How does a binder grip a surface where nonpolar side chains lie among a carboxylate, an amide and exposed backbone? It has to cover the greasy parts while giving the polar groups partners as good as the water they lose. That was the problem posed to a nanobody by a site on a VapC family toxin, from a type II toxin-antitoxin system of Prosthecobacter sp. Every structure and binding effect described here was computed, not measured.

The target sequence was: MRVFLDTNILLDVLEQRAPHDADSLNVLQCCGTRGHQVFMAWHSLANVFYIYGLKAGEATARKALQELLQVVTIATVGHEQALRAFTLGFTDLEDALQTVSAESCSAQCIITRNGPDFAASPVPVLTPVEFLLQYP

The starting nanobody was: QVQLVESGGGLVQAGGSLRLSCVVSGSIFSNYIMGWYRQAPGKQRELVAAINSRGYTYYVDSVKGRFTISKDNAKKTVYLQMNSLKPEDTADYFCNLKALGRPYEEVWGQGTQVTVSS

Numbering runs sequentially along each chain, without an antibody scheme. At the outset, the nanobody's CDR1 and CDR2 met a target helix bearing Val129, Glu130, Leu133 and Gln134, while CDR3 also reached the preceding loop. Each step mutated the nanobody and compared it with the incumbent, the best design so far.

The first step was Asn52Arg, in CDR2. The asparagine lay against the target's Leu133 and hydrogen-bonded to its backbone and to Gln134. Predicted binding was greatly reduced. No reliable pose emerged, perhaps because a long, charged side chain could not fit where a compact amide had.

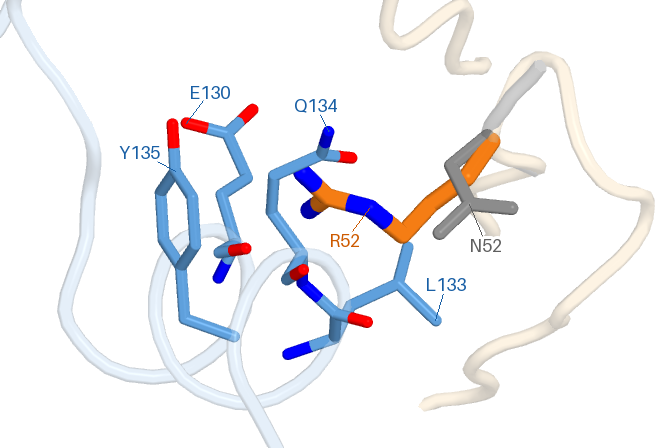
Asn52Arg overlaid on the earlier pose near Glu130, Leu133 and Gln134, with the old side chain gray, the new one orange and target residues blue. Each close-up shows one of several predicted models, with close polar atoms joined by dashes; the description keeps to bonds found in a majority of the models.

Next came Tyr32His, at a CDR1 tyrosine that only grazed the target's Gln134. The variant scored below the incumbent, and its placement was uncertain. So faint a contact hardly explains the loss; the tyrosine may have supported its own loop.

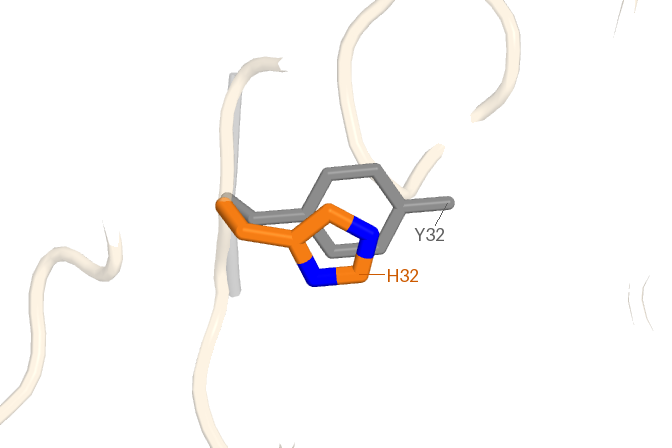
Tyr32His, with no target residue close enough to be drawn.

Tyr104Val replaced a CDR3 ring that rested on the target's Val123 and Pro124. It underperformed badly in silico, with no dependable pose. Valine is nonpolar, but it probably lacked the reach and breadth to cover that loop.

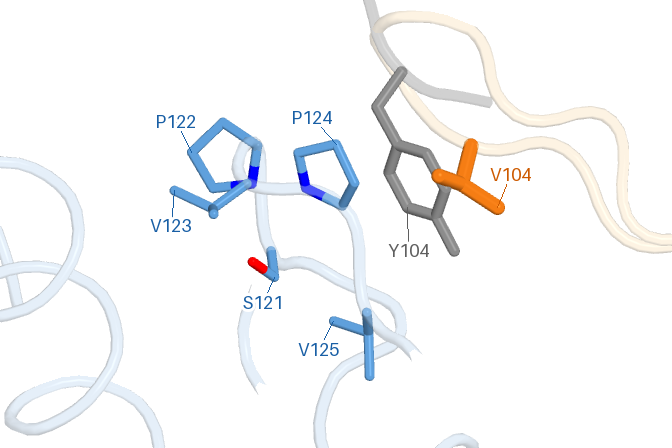
Tyr104Val beside the target loop from Ser121 to Val125.

Ile33Met + Asn52Asp + Tyr56Leu changed the CDR1 isoleucine lying against the target's Glu130 and Gln134, the hydrogen-bonding asparagine, and a CDR2 tyrosine that brushed Leu133. Predicted binding fell sharply, and the complex was poorly defined. Aspartate lacks asparagine's hydrogen-bond donor, which may have mattered, but no single mutation could be blamed.

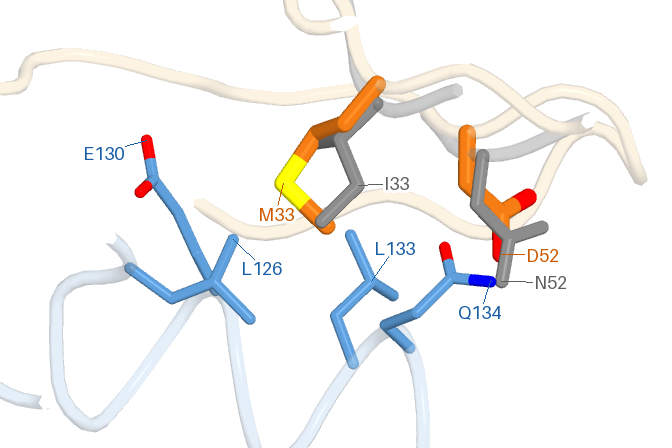
Ile33Met and Asn52Asp near Leu126, Glu130, Leu133 and Gln134.

Asn52Ile + Tyr56Asn + Tyr58Leu stayed within CDR2, where the first two positions met the target's Leu133 and Tyr58 covered Val129. This design scored far below the incumbent and had no convincing pose. It gave up an amide and two aromatic rings together, so the cause remained ambiguous.

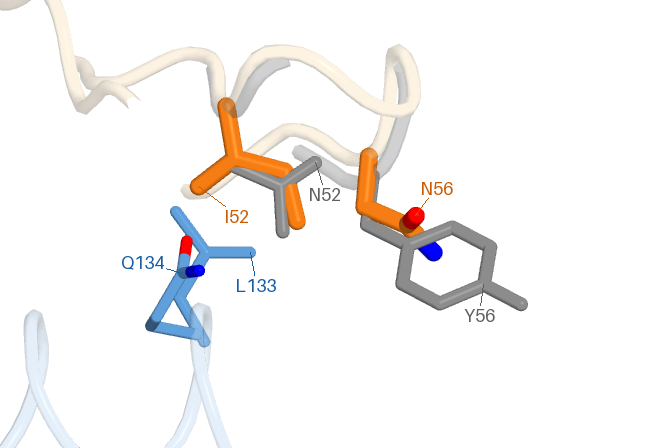
Asn52Ile and Tyr56Asn near Leu133 and Gln134.

Ile33Val trimmed one carbon from the side chain nestled against the target's Glu130 and Gln134. The result was a large reduction in predicted binding. With no trustworthy pose, the reason was a guess: that carbon may have completed a close fit against the helix.

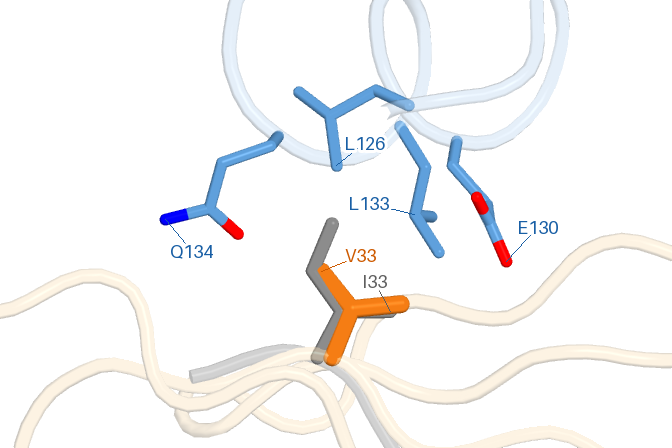
Ile33Val facing Leu126, Glu130, Leu133 and Gln134.

Asn52Ser exchanged the amide linking the target's Leu133 backbone and Gln134 for a hydroxyl. It underperformed the incumbent in silico. Serine kept the backbone bond and touched both residues, but the bond to Gln134 passed to the nanobody's Ser53. Tyr56 also gained contact with the target's Pro136, and Tyr58 with Leu133. Those additions apparently did not replace one side chain bridging both partners.

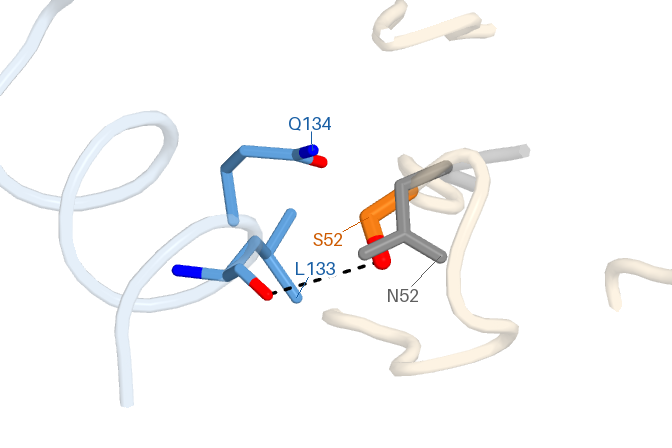
Asn52Ser beside Leu133 and Gln134.

Asn52Phe + Lys98Arg + Leu100Ile altered that asparagine along with two CDR3 residues. Lys98 formed a salt bridge with the target's Glu130 and a hydrogen bond to the Val125 backbone, while Leu100 leaned on Gln134. Predicted binding was much reduced, and the binder found no clear position. Phenylalanine was a suspect, given the earlier losses at 52, but was not tested alone.

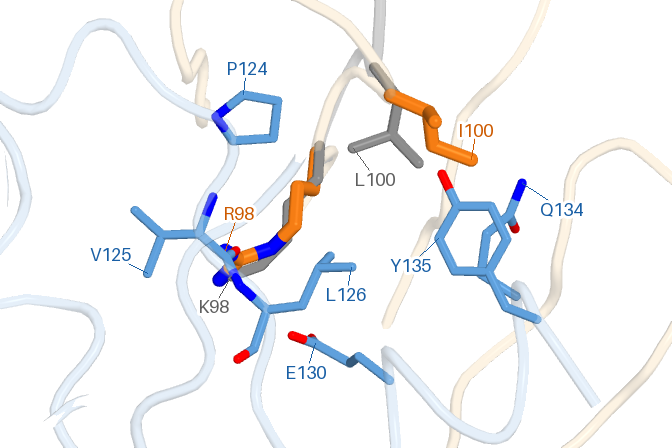
Lys98Arg and Leu100Ile overlaid on the earlier pose near Val125, Glu130 and Gln134.

Tyr56Lys changed the CDR2 tyrosine that skimmed the target's Leu133. Predicted binding improved, and the variant became the incumbent. The lysine touched Leu133 just as lightly, so the contacts did not explain the gain. A flexible, charged residue may simply have suited the interface's rim.

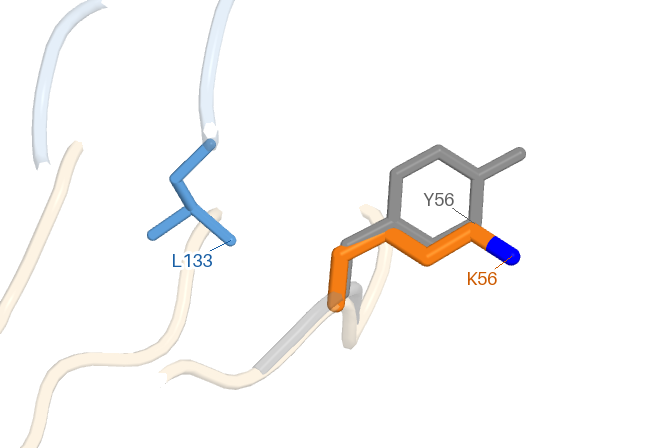
Tyr56Lys near Leu133.

Lys98Arg was then made alone, at the lysine engaging the target's Glu130 and Val125 backbone. It outperformed the incumbent in silico and was carried forward. Arginine kept those interactions, and the pose shifted. The nanobody's Ile33 now reached Leu133, framework Leu47 met Val129, and Tyr58 hydrogen-bonded to Asp23. Meanwhile, framework Tyr37 lost its bond to Glu130, and Tyr104 left Val123 and Pro124.

The broad guanidinium group may have served both carboxylate and backbone from a more favorable angle. In hindsight, the earlier triple mutant probably suffered from its other mutations, although it also lacked Lys56.

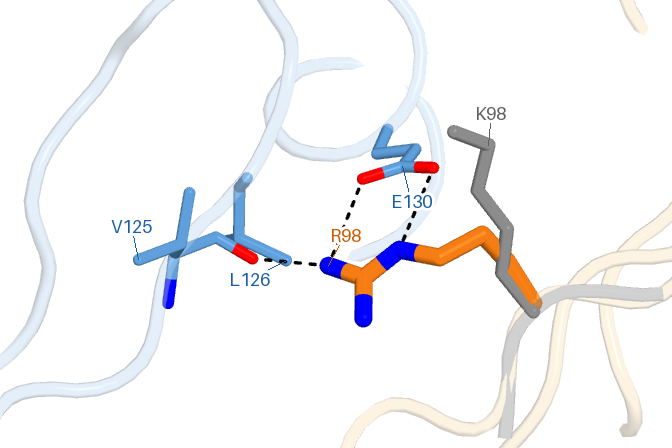
Lys98Arg near Val125, Leu126 and Glu130, with the old binder overlaid on the new pose.

Arg102Val replaced a CDR3 arginine that lay on the target's Pro122. The design scored far below the incumbent, without a credible pose. That lone contact offered little explanation, beyond suggesting that the loop as it stood accommodated valine poorly.

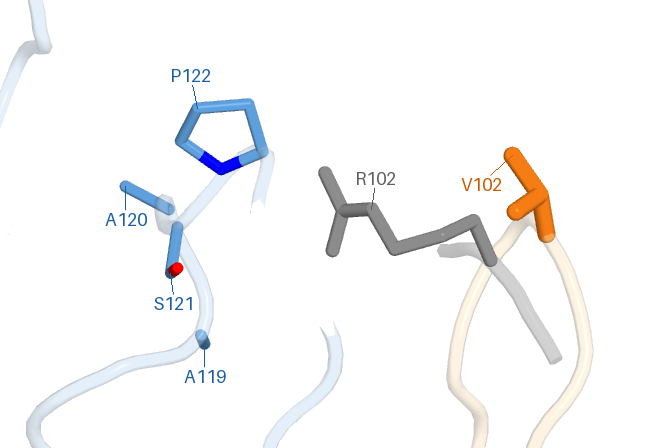
Arg102Val overlaid on the earlier pose near Ala119, Ser121 and Pro122.

Arg54Asp + Leu100Pro + Arg102Val repeated that mutation with two others. Arg54, in CDR2, hydrogen-bonded to the target's Gln134 backbone, Leu100 rested on Gln134, and Arg102 on Pro122. Predicted binding was improved, and all three were kept. Val102 now spread across Pro122, Val123 and Pro124, a nonpolar stretch suited to it. Pro100 made only glancing contacts, Asp54 had no steady partner, and Ile33 slipped off Leu133.

Proline may have reshaped CDR3 so that valine could reach the target, but the changed charge at 54 could also have contributed. Valine's effect evidently depended on its company.

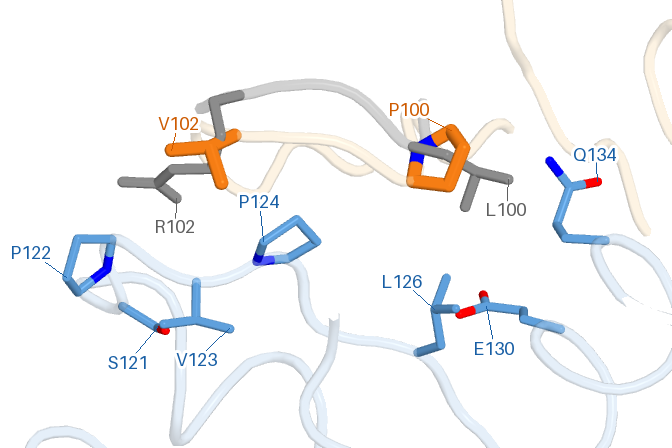
Arg102Val and Leu100Pro near Pro122, Val123, Pro124 and Gln134.

Thr57Val swapped a hydroxyl for a methyl at a CDR2 position on the fringe of the target's Leu133. Predicted binding was essentially unchanged, and the incumbent stayed. Valine's contact was equally marginal, suggesting that the hydroxyl did little at the interface.

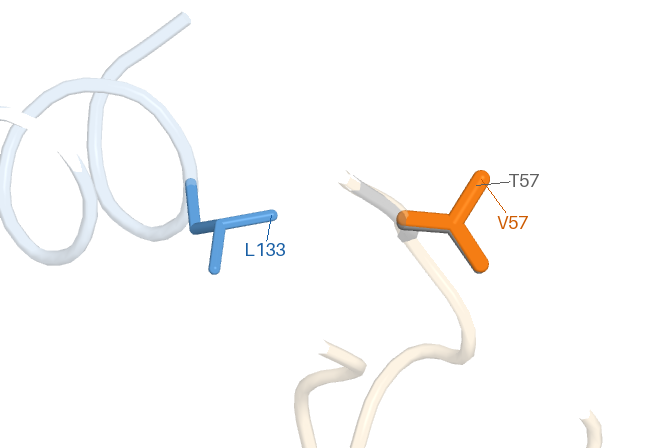
Thr57Val near Leu133.

Pro100Val replaced the proline that lightly touched the target's Pro124, Val125, Leu126 and Gln134. The variant scored about level with the incumbent and was not adopted. Valine settled against Gln134, and Ile33 regained Leu133, without a net benefit. Proline's ring was therefore not uniquely required; perhaps a residue more compact than leucine sufficed.

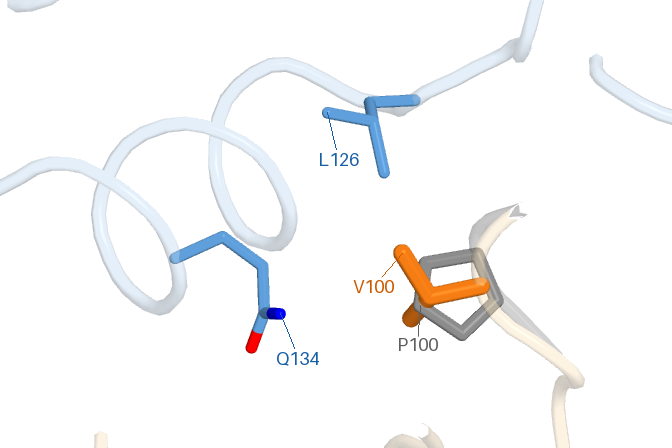
Pro100Val near Leu126 and Gln134.

Asn52Leu + Pro100Ala + Tyr104Gly changed the asparagine bonded to the target's Leu133 and Gln134, the lightly engaged proline, and the tyrosine, which by now lay on Gly115, Pro116 and Ala119. It underperformed heavily in silico, and no pose was well supported. Losing the amide or the ring would fit earlier results, but their shares could not be separated.

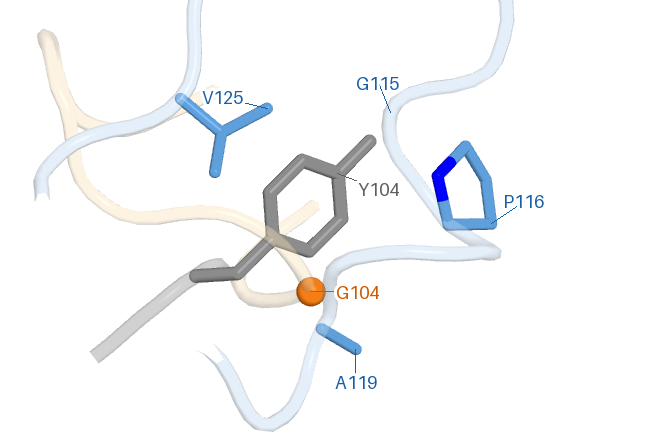
Tyr104Gly overlaid on the earlier pose near Gly115, Pro116, Ala119 and Val125.

The best design thus carried Arg54Asp + Tyr56Lys + Lys98Arg + Leu100Pro + Arg102Val. It scored far above the start, with a confidently predicted interface in which Lys56 rested on the target's Pro136.

Its sequence was: QVQLVESGGGLVQAGGSLRLSCVVSGSIFSNYIMGWYRQAPGKQRELVAAINSDGKTYYVDSVKGRFTISKDNAKKTVYLQMNSLKPEDTADYFCNLRAPGVPYEEVWGQGTQVTVSS

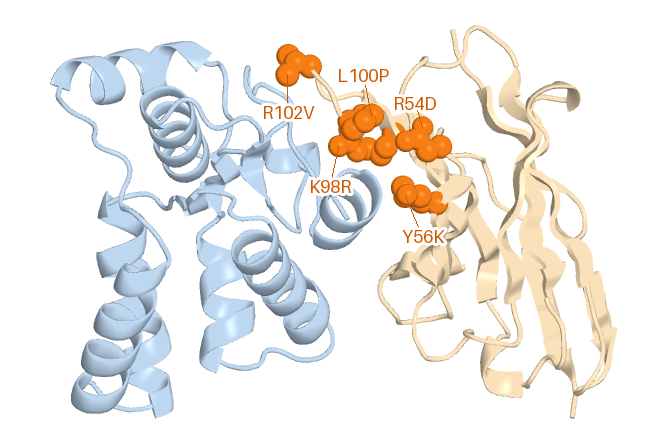
The final complex, with the target pale blue, the binder pale orange and side chains that differ from the start as orange spheres.

What, then, did this target want? The predictions favored binder amides at 31 and 52 for the target's Gln134, with Asn52 also holding the Leu133 backbone, and arginine at 98 for Glu130 and the Val125 backbone. Around these sat Ile33 against the helix, Leu47 and Tyr58 over Val129, and Tyr104 on the Pro116 patch, though the binder's 31, 47 and 58 were never varied alone. Valine at 102 suited the target's Pro122 to Pro124 stretch, but only alongside the changes at 54 and 100. Lysine was preferred to tyrosine at 56, while 57 and 100 allowed some latitude.

The predictions argued against replacing Asn52, shrinking Ile33 or Tyr104, or putting histidine at 32. They also cautioned against assuming that added contacts make a better design, or that a mutation behaves the same alone and in combination.